# Fitting a minibinder to an anti-sigma factor antagonist

This site poses a problem of mixed chemistry: nonpolar side chains lie among serines and charged residues on a largely helical surface. A binder has to cover the greasy parts while compensating any polar group that it takes away from water. The target is an anti-sigma factor antagonist from a Rhodospirillaceae bacterium, possibly a single domain of it, and the binder is an 87-residue miniprotein. All structures and binding effects here are model predictions, so experiments might show something different.

Target sequence: MEMNLEEVGSISRFILNGKLDAKGAEQIELRFTAAVSGRTKVAIDLAAVDYISSIGIRILVVAGKTVARRGGKLVMFSASETVAKILMAAGVTDFLPLLEDWAAASQSFA

Starting binder: MEKYRKQVKEYIEILKKMEKDELAKIALKALEQIDKAFETGEPIDEELADKAFDLVNEPNSYYLGDAKDKDYREAARLAFRVSLYFA

Co-folded model of the target and the binder:
Amino acid sequence: MEMNLEEVGSISRFILNGKLDAKGAEQIELRFTAAVSGRTKVAIDLAAVDYISSIGIRILVVAGKTVARRGGKLVMFSASETVAKILMAAGVTDFLPLLEDWAAASQSFA
Amino acid sequence: MEKYRKQVKEYIEILKKMEKDELAKIALKALEQIDKAFETGEPIDEELADKAFDLVNEPNSYYLGDAKDKDYREAARLAFRVSLYFA
């Protein structure tokens, strides 16, 4: 699992690549959590994520709650069909928006 | 949250009837500790909820039409979903 952070205007785009499972979460969790803690407009790019586990989902939800406590918002976008089904089965959309693409994600902060 | 408390109790009773199924036992334990947490306010065992969820949502085991697996899949998903509210 790799993570790249791209600042696009005021939005922090977190580009994830690989499997966000127990191992993938361990590889990025410290850097991801630190980077999210100071931001208020967070967009998680899932286009290159081919699997997400319970631990991966929990990391995203906890990050979203952290951002919300600062008055901000965390959204997810561009999930594959497989990842989207997992997120919907977990009820993650109760906590975090899952958006179609970058255009929708960036517009959600306007 | 009161809706989830009722659902948790309902699935506990359903899963108790499947006591020989090892996956049902895992989901049952996850739900029982959540039910207790609703009453006591104590922390939940997130690892147990996570384990139950991952077992039913792996890519090769993701079946929507299998009536045999439906009850434990929905129970495991419920346990994980409710655990996210406690997070």

The binder meets the target mainly through its third and fourth helices. Every substitution is in the binder, and each mutant is made from, and compared with, the best design so far, called the incumbent.

## Glu46Asp and Leu84Asp

Q: What is the predicted consequence of Glu46Asp with Leu84Asp for target engagement?

A: Probably far weaker engagement. In the starting binder, Glu46 on helix 3 forms a salt bridge with target Arg58, while Leu84 on helix 4 rests against target Arg58, Val61 and Phe95. The substitutions shorten the acid and put a charge on a largely nonpolar patch. The mutant cannot be placed reliably on the target, so its contacts are unknown.

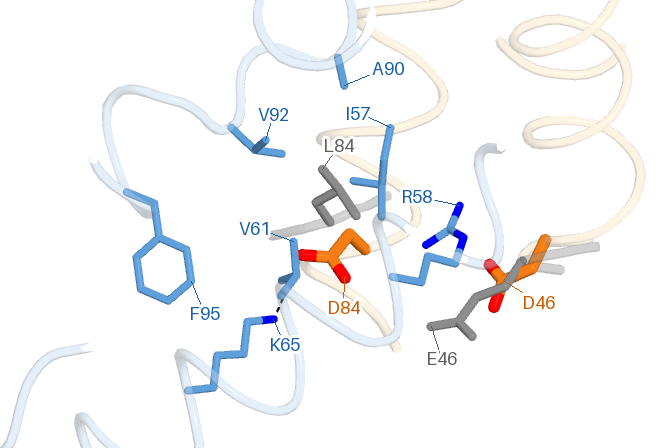
Leu84Asp and Glu46Asp near target Arg58, Val61 and Phe95, with old side chains gray, new ones orange and target residues blue. Dashes in these pictures mark polar contacts in a single prediction; the description keeps to bonds found in a majority of the models.

## Asp54Asn and Leu84Val

Q: How would Asp54Asn with Leu84Val change engagement?

A: The pair is predicted to weaken it. Binder Asp54, on helix 3, hydrogen-bonds to the backbone and side chain of target Ser54. Neutral asparagine may accept those bonds less well, and valine has less reach than leucine. Either could matter, and no dependable bound structure emerges to distinguish them.

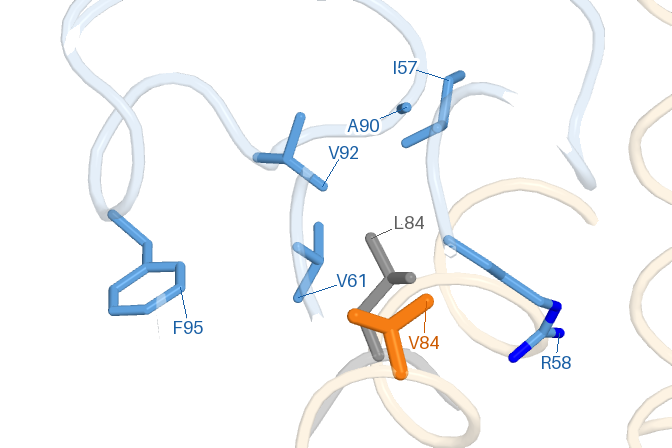
Leu84Val beside target Arg58, Val61 and Phe95.

## Leu84Glu

Q: Does binding rise after Leu84Glu?

A: No, predicted binding falls. The mutant's placement is uncertain, but this single substitution shows that position 84 matters in itself. Although glutamate could in principle pair with target Arg58, its charge probably suits target Val61 and Phe95 poorly.

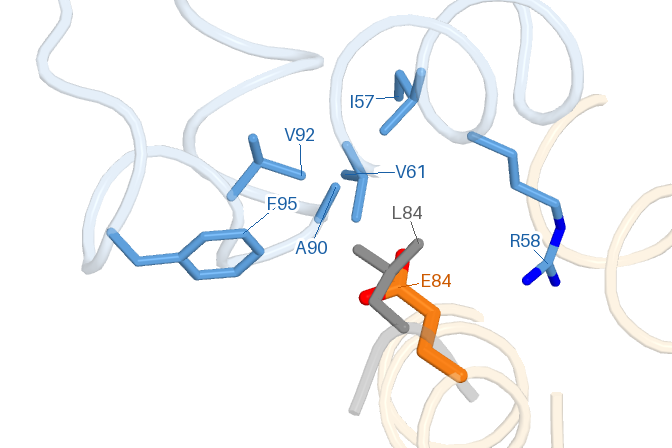
Leu84Glu beside target Arg58, Val61 and Phe95.

## Asp50Asn

Q: Does the Asp50Asn mutant lose affinity?

A: No, it gains predicted affinity and becomes the incumbent. On helix 3, a salt bridge to target Arg58 gives way to a hydrogen bond, and the residue still touches target Ser54, though without its backbone hydrogen bond. Binder Phe53 gains contact with target Ala89, while binder Arg81 leaves target Ala90. A neutral amide may satisfy the arginine at a lower cost in shedding water.

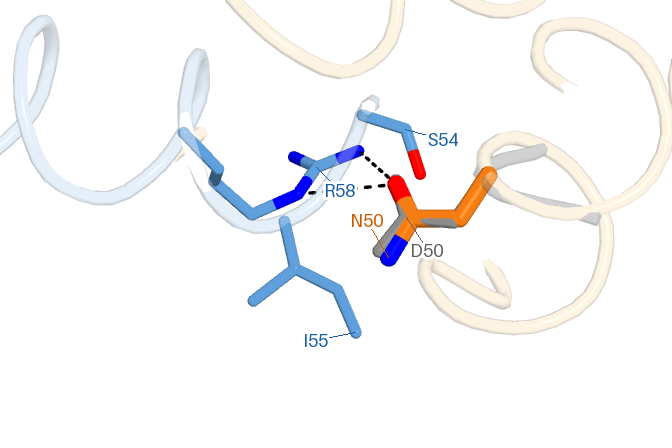
Asp50Asn with target Ser54, Ile55 and Arg58.

## Met1Pro and Leu48Tyr

Q: What should Met1Pro with Leu48Tyr do to engagement?

A: Stronger engagement is predicted, and both substitutions are carried forward. Neither the binder's first residue nor position 48 on helix 3 keeps a lasting contact with the target, before or after. The contacts do not explain the gain.

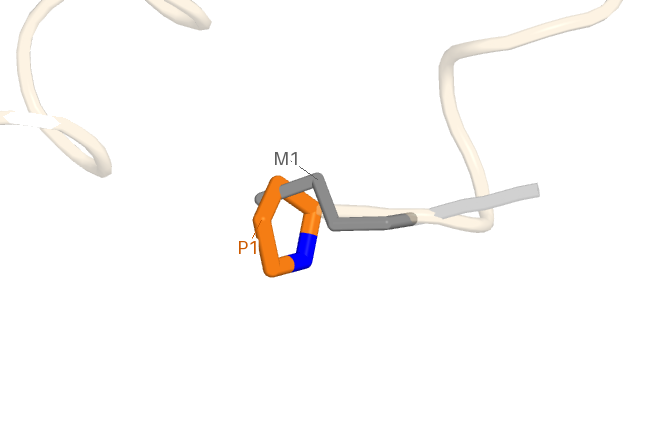
Met1Pro, with no target residue near enough to draw.

## Glu46Ser and Leu84Phe

Q: How would Glu46Ser with Leu84Phe alter engagement?

A: They weaken modelled engagement. Serine replaces the salt bridge to target Arg58 with a hydrogen bond. Phenylalanine keeps leucine's packing partners and adds target Ile57, but binder positions 84 and 87 lose their backbone hydrogen bonds to target Lys65, and binder Tyr85 loses its bond to target Asp94. The larger ring may displace the end of the helix, although serine could share the blame.

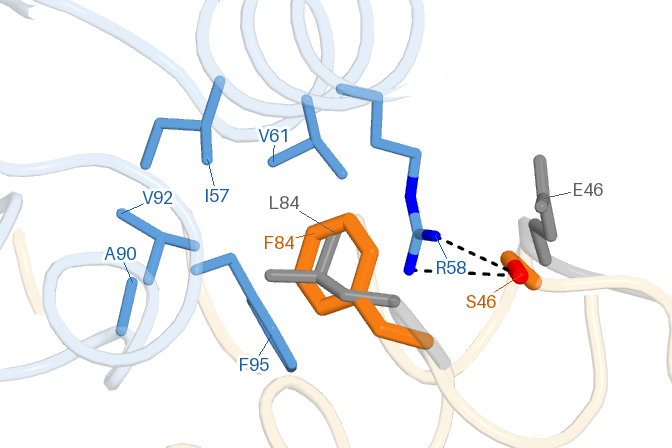
Leu84Phe and Glu46Ser with target Ile57, Arg58, Val61 and Phe95.

## Glu46Lys

Q: Does binding rise after Glu46Lys?

A: No, predicted binding stays about flat, and the incumbent remains. Lysine still lies against target Arg58, but two neighboring positive charges replace the salt bridge, and binder Ala87 loses its backbone bond to target Lys65. Tolerance of this charge reversal suggests that the bridge contributes little.

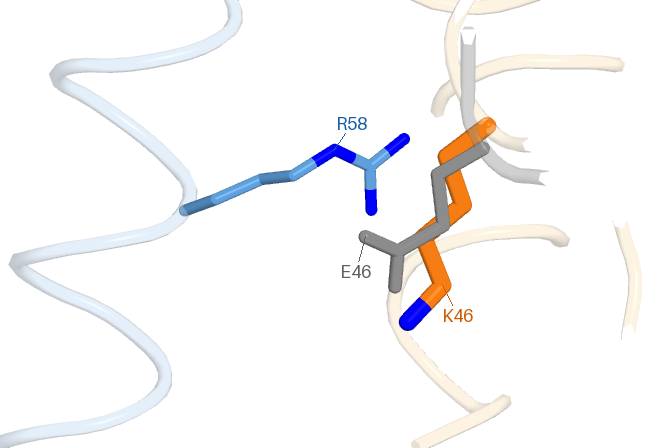
Glu46Lys next to target Arg58.

## Glu46Lys and Arg77His

Q: Does the mutant with both Glu46Lys and Arg77His lose affinity?

A: No, computed affinity improves, and both join the incumbent. Binder Lys46 again sits by target Arg58, and His77 on helix 4 touches target Ala89 as arginine does. Binder Pro59 and Arg81 regain contact with target Tyr51 and Ala90, respectively, while the Ala87 backbone bond is again lost. Since Glu46Lys alone changes little, histidine appears to make the difference, at least alongside lysine. Its compact ring may let the surfaces settle together.

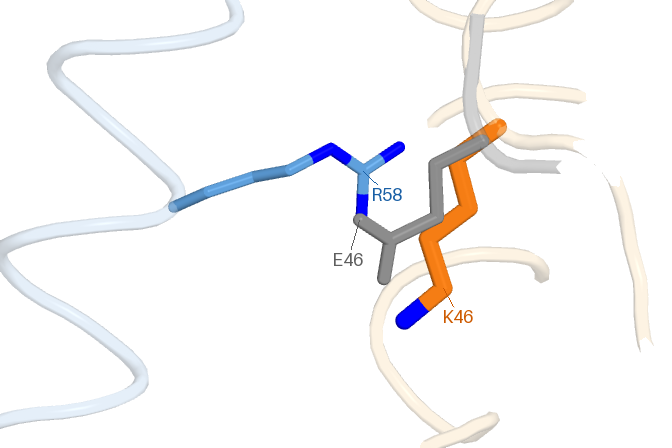
The Glu46Lys substitution of this pair, next to target Arg58.

## Leu84Asp

Q: What consequence is expected from Leu84Asp alone?

A: Probably far weaker engagement. Aspartate forms a salt bridge with target Arg58 but gives up target Phe95 and the backbone bond to target Lys65. Neighboring binder Tyr85 loses its hold on target Asp94 and Phe95. Neither the new bridge nor added contacts with target Ser53 and Ile86 seem to repay the damage around this nonpolar patch.

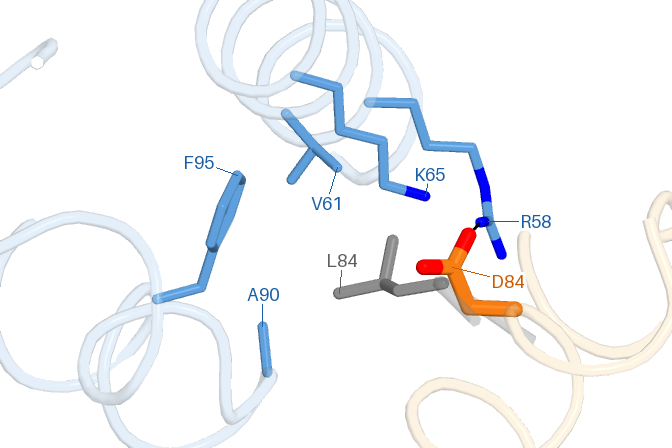
Leu84Asp among target Arg58, Val61, Lys65 and Phe95.

## Asn57Met and Ala87Asp

Q: How would Asn57Met with Ala87Asp change engagement?

A: They leave predicted engagement about the same, and neither is kept. Binder Asn57, on helix 3, only grazes target Tyr51 and Ile86, whereas methionine settles against target Ile86 and Ala89. At the binder's tail, Asp87 newly reaches target Val62 and forms a salt bridge with target Arg58, which is no longer close to the charge of binder Lys46. The cost of ordering a flexible side chain and terminus may offset these gains.

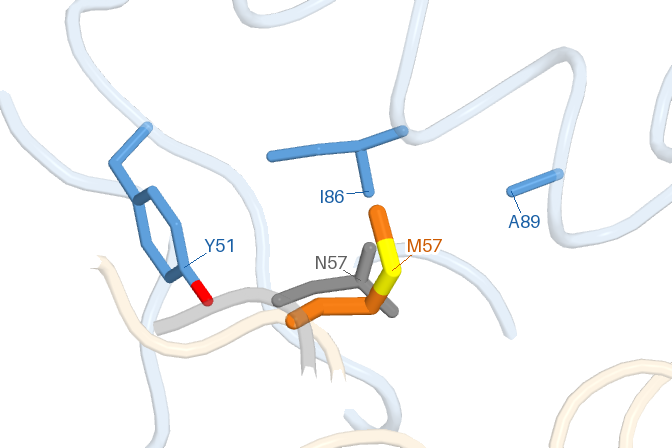
Asn57Met with target Tyr51, Ile86 and Ala89.

## Arg5Lys

Q: Does binding increase with Arg5Lys?

A: No, it stays roughly level in the prediction, and the incumbent stands. This helix 1 position keeps its positive charge, and neither side chain makes sustained contact with the target.

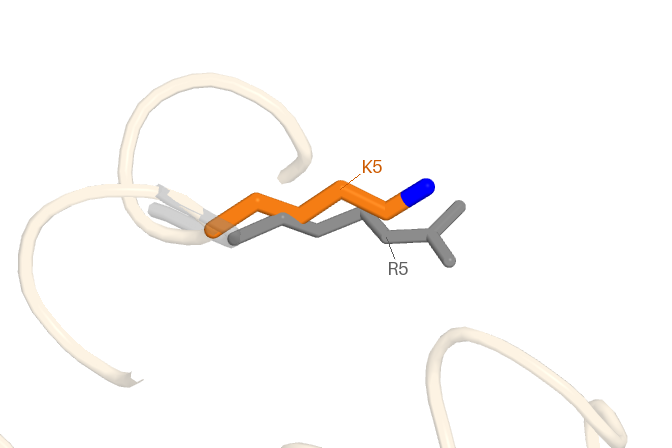
Arg5Lys, with no target residue within drawing range.

## Ala49Val and Phe53Tyr

Q: Does the mutant with Ala49Val and Phe53Tyr lose affinity?

A: Yes, the predicted loss is large. Binder Phe53, on helix 3, nestles among target Ser54, Ile57, Ile86, Ala89 and Ala90, but tyrosine retains only Ser54. Binder Pro59, His77 and Tyr85 also lose contacts. Binder position 49 merely brushes target Arg58 either way, so suspicion falls on the new hydroxyl, though the pair cannot establish that.

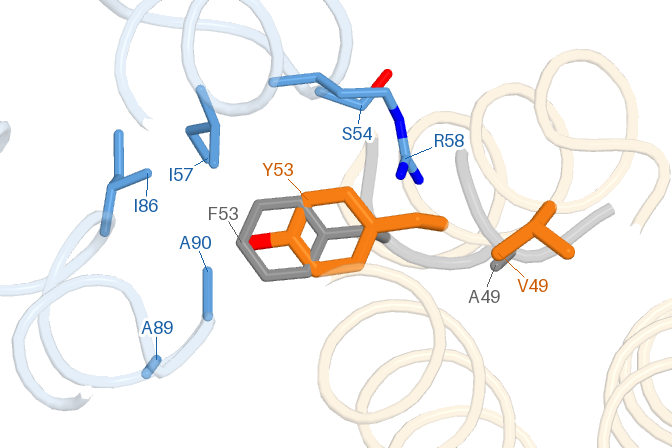
Phe53Tyr and Ala49Val with target Ser54, Ile57, Arg58 and Ile86.

## Arg81Met

Q: What is the predicted consequence of Arg81Met?

A: Probably weaker engagement. Binder Arg81, on helix 4, lies across target Ala90 and Gly91 and hydrogen-bonds to the backbone of target Ala89. Methionine preserves the packing but cannot donate that bond, which plausibly explains the decline. Binder Tyr85 also stops packing against target Asp94.

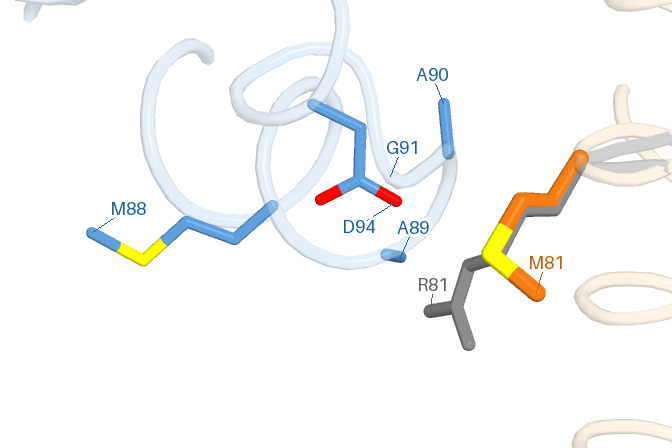
Arg81Met near target Ala89, Ala90, Gly91 and Asp94.

## Arg81Phe and Ser83Asn

Q: How would Arg81Phe with Ser83Asn affect engagement?

A: They are predicted to weaken it greatly. Phenylalanine touches only target Gly91, abandoning Ala89 and Ala90. Further along helix 4, asparagine keeps serine's hydrogen bond to target Arg58, but binder Leu84 loses target Lys65 and Phe95. The rigid ring, the larger amide or both may unseat this stretch of helix.

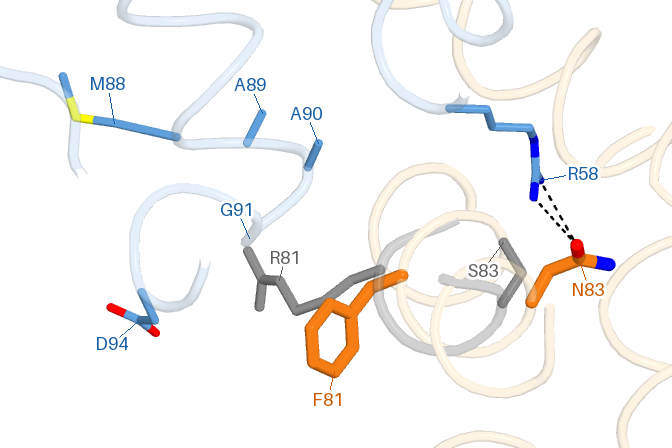
Arg81Phe and Ser83Asn with target Arg58, Ala89, Ala90 and Gly91.

## Asn50Asp

Q: Does binding rise when Asn50Asp restores the original residue?

A: No, computed binding is about unchanged, so asparagine stays. Aspartate turns the hydrogen bond to target Arg58 back into a salt bridge, with the same packing partners. Asparagine's earlier advantage therefore seems to depend on its surroundings. Binder position 46, one turn away, now holds lysine instead of glutamate and may make an acid easier to accommodate.

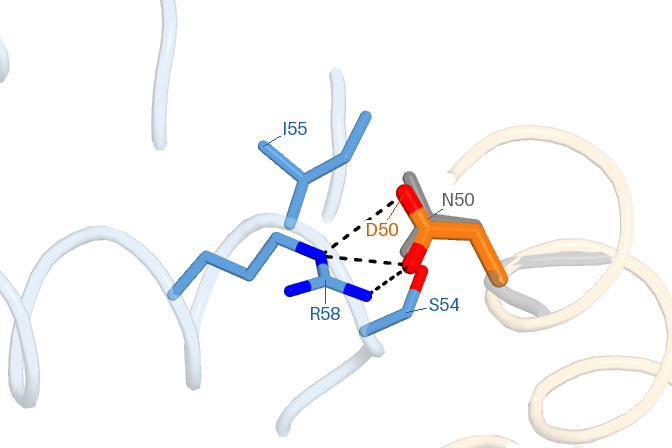
Asn50Asp with target Ser54, Ile55 and Arg58.

## Asn57Asp and Phe80Arg

Q: Is affinity lost with Asn57Asp and Phe80Arg?

A: Yes, predicted affinity drops sharply. Binder Phe80, on helix 4, covers target Ser54, Ile57, Arg58 and Ala90, whereas arginine loses Ile57 and Arg58. Both new side chains hydrogen-bond to target Ser54, yet binder Asn50 loses its bond to target Arg58. Binder Phe53 also leaves target Ile57, although binder Leu84 picks it up. Extra polar bonds seem a poor exchange for aromatic packing, but neither substitution is tested alone.

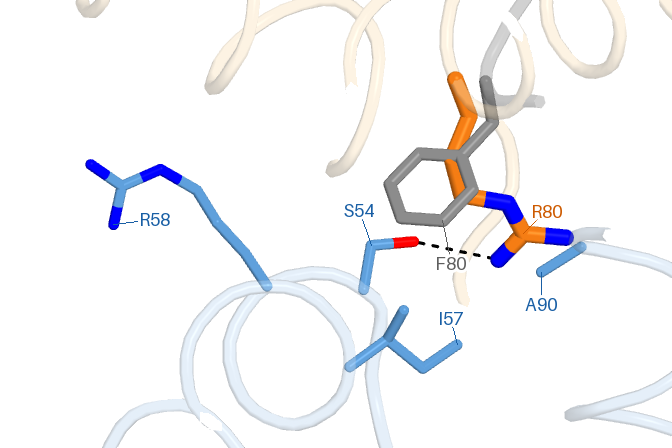
Phe80Arg among target Ser54, Ile57, Arg58 and Ala90.

## Phe53Tyr

Q: What should Phe53Tyr alone do to engagement?

A: Far weaker engagement is predicted. Tyrosine keeps target Ser54, Ile57 and Ala90 and hydrogen-bonds to the backbone of target Ile86, but no longer packs against Ile86 or Ala89. Binder His77 loses target Ala89, and binder Arg81 trades target Ala90 for a salt bridge with target Asp94. One added hydroxyl thus suffices for a large loss, probably because this snug, mostly nonpolar site must rearrange to admit it.

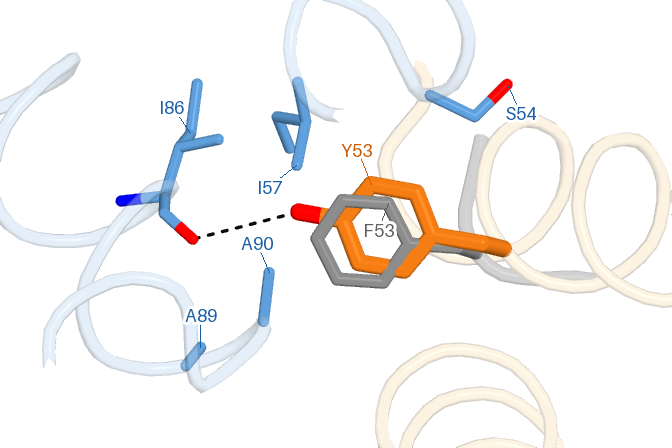
Phe53Tyr among target Ile57, Ile86, Ala89 and Ala90.

## Phe80Tyr and Ser83Asn

Q: How would Phe80Tyr with Ser83Asn change engagement?

A: They weaken modelled engagement. Tyrosine keeps phenylalanine's partners and adds a hydrogen bond to the backbone of target Ser54, while asparagine still bonds to target Arg58. Binder Leu84, however, loses its backbone bond to target Lys65. That loss occurs in both Ser83Asn mutants, hinting that the amide disturbs its neighbor, though burying tyrosine's hydroxyl may also carry a cost.

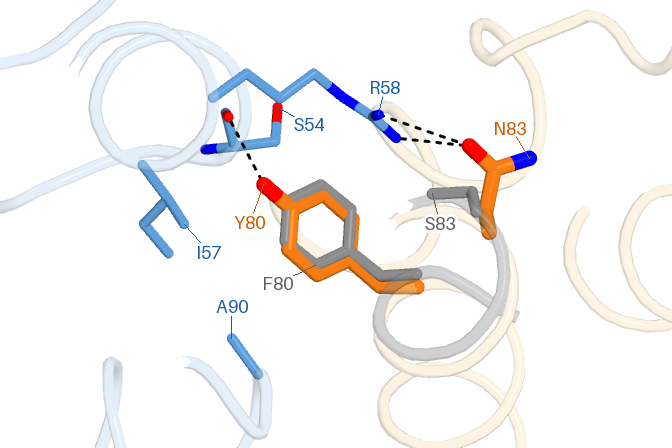
Phe80Tyr and Ser83Asn with target Ser54, Ile57, Arg58 and Ala90.

## The resulting design

The best design overall carries Met1Pro, Glu46Lys, Leu48Tyr, Asp50Asn and Arg77His, and its predicted binding is far better than that of the starting binder.

Final binder: PEKYRKQVKEYIEILKKMEKDELAKIALKALEQIDKAFETGEPIDKEYANKAFDLVNEPNSYYLGDAKDKDYREAAHLAFRVSLYFA

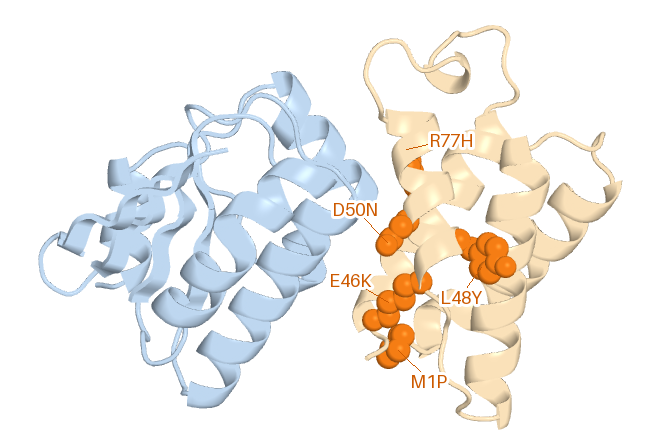
The whole final complex, with the target pale blue, the binder pale orange and side chains that differ from the start as orange spheres.

## What this target wants

The predictions favor a nonpolar center on the binder: Phe53 against target Ile57, Ile86, Ala89 and Ala90, Leu84 against target Arg58 and Phe95, and, on evidence from paired substitutions only, Phe80 over target Ile57 and Ala90.

Around that center, they favor hydrogen-bonding side chains, most clearly binder Arg81 reaching the backbone of target Ala89. The best design also pairs binder Asp54 with target Ser54, binder Asn50 and Ser83 with target Arg58, and binder Tyr4 and Tyr85 with target Asp94. Histidine is preferred to arginine at binder position 77 when Lys46 is present, and target Arg58 does not appear to need a salt bridge.

The predictions argue against an acid at binder position 84, a hydroxyl on the ring at 53 and a nonpolar replacement at 81, and more tentatively against a charge at 80 or asparagine at 83. On this surface, they favor preserving the nonpolar fit over adding a polar bond that disturbs it.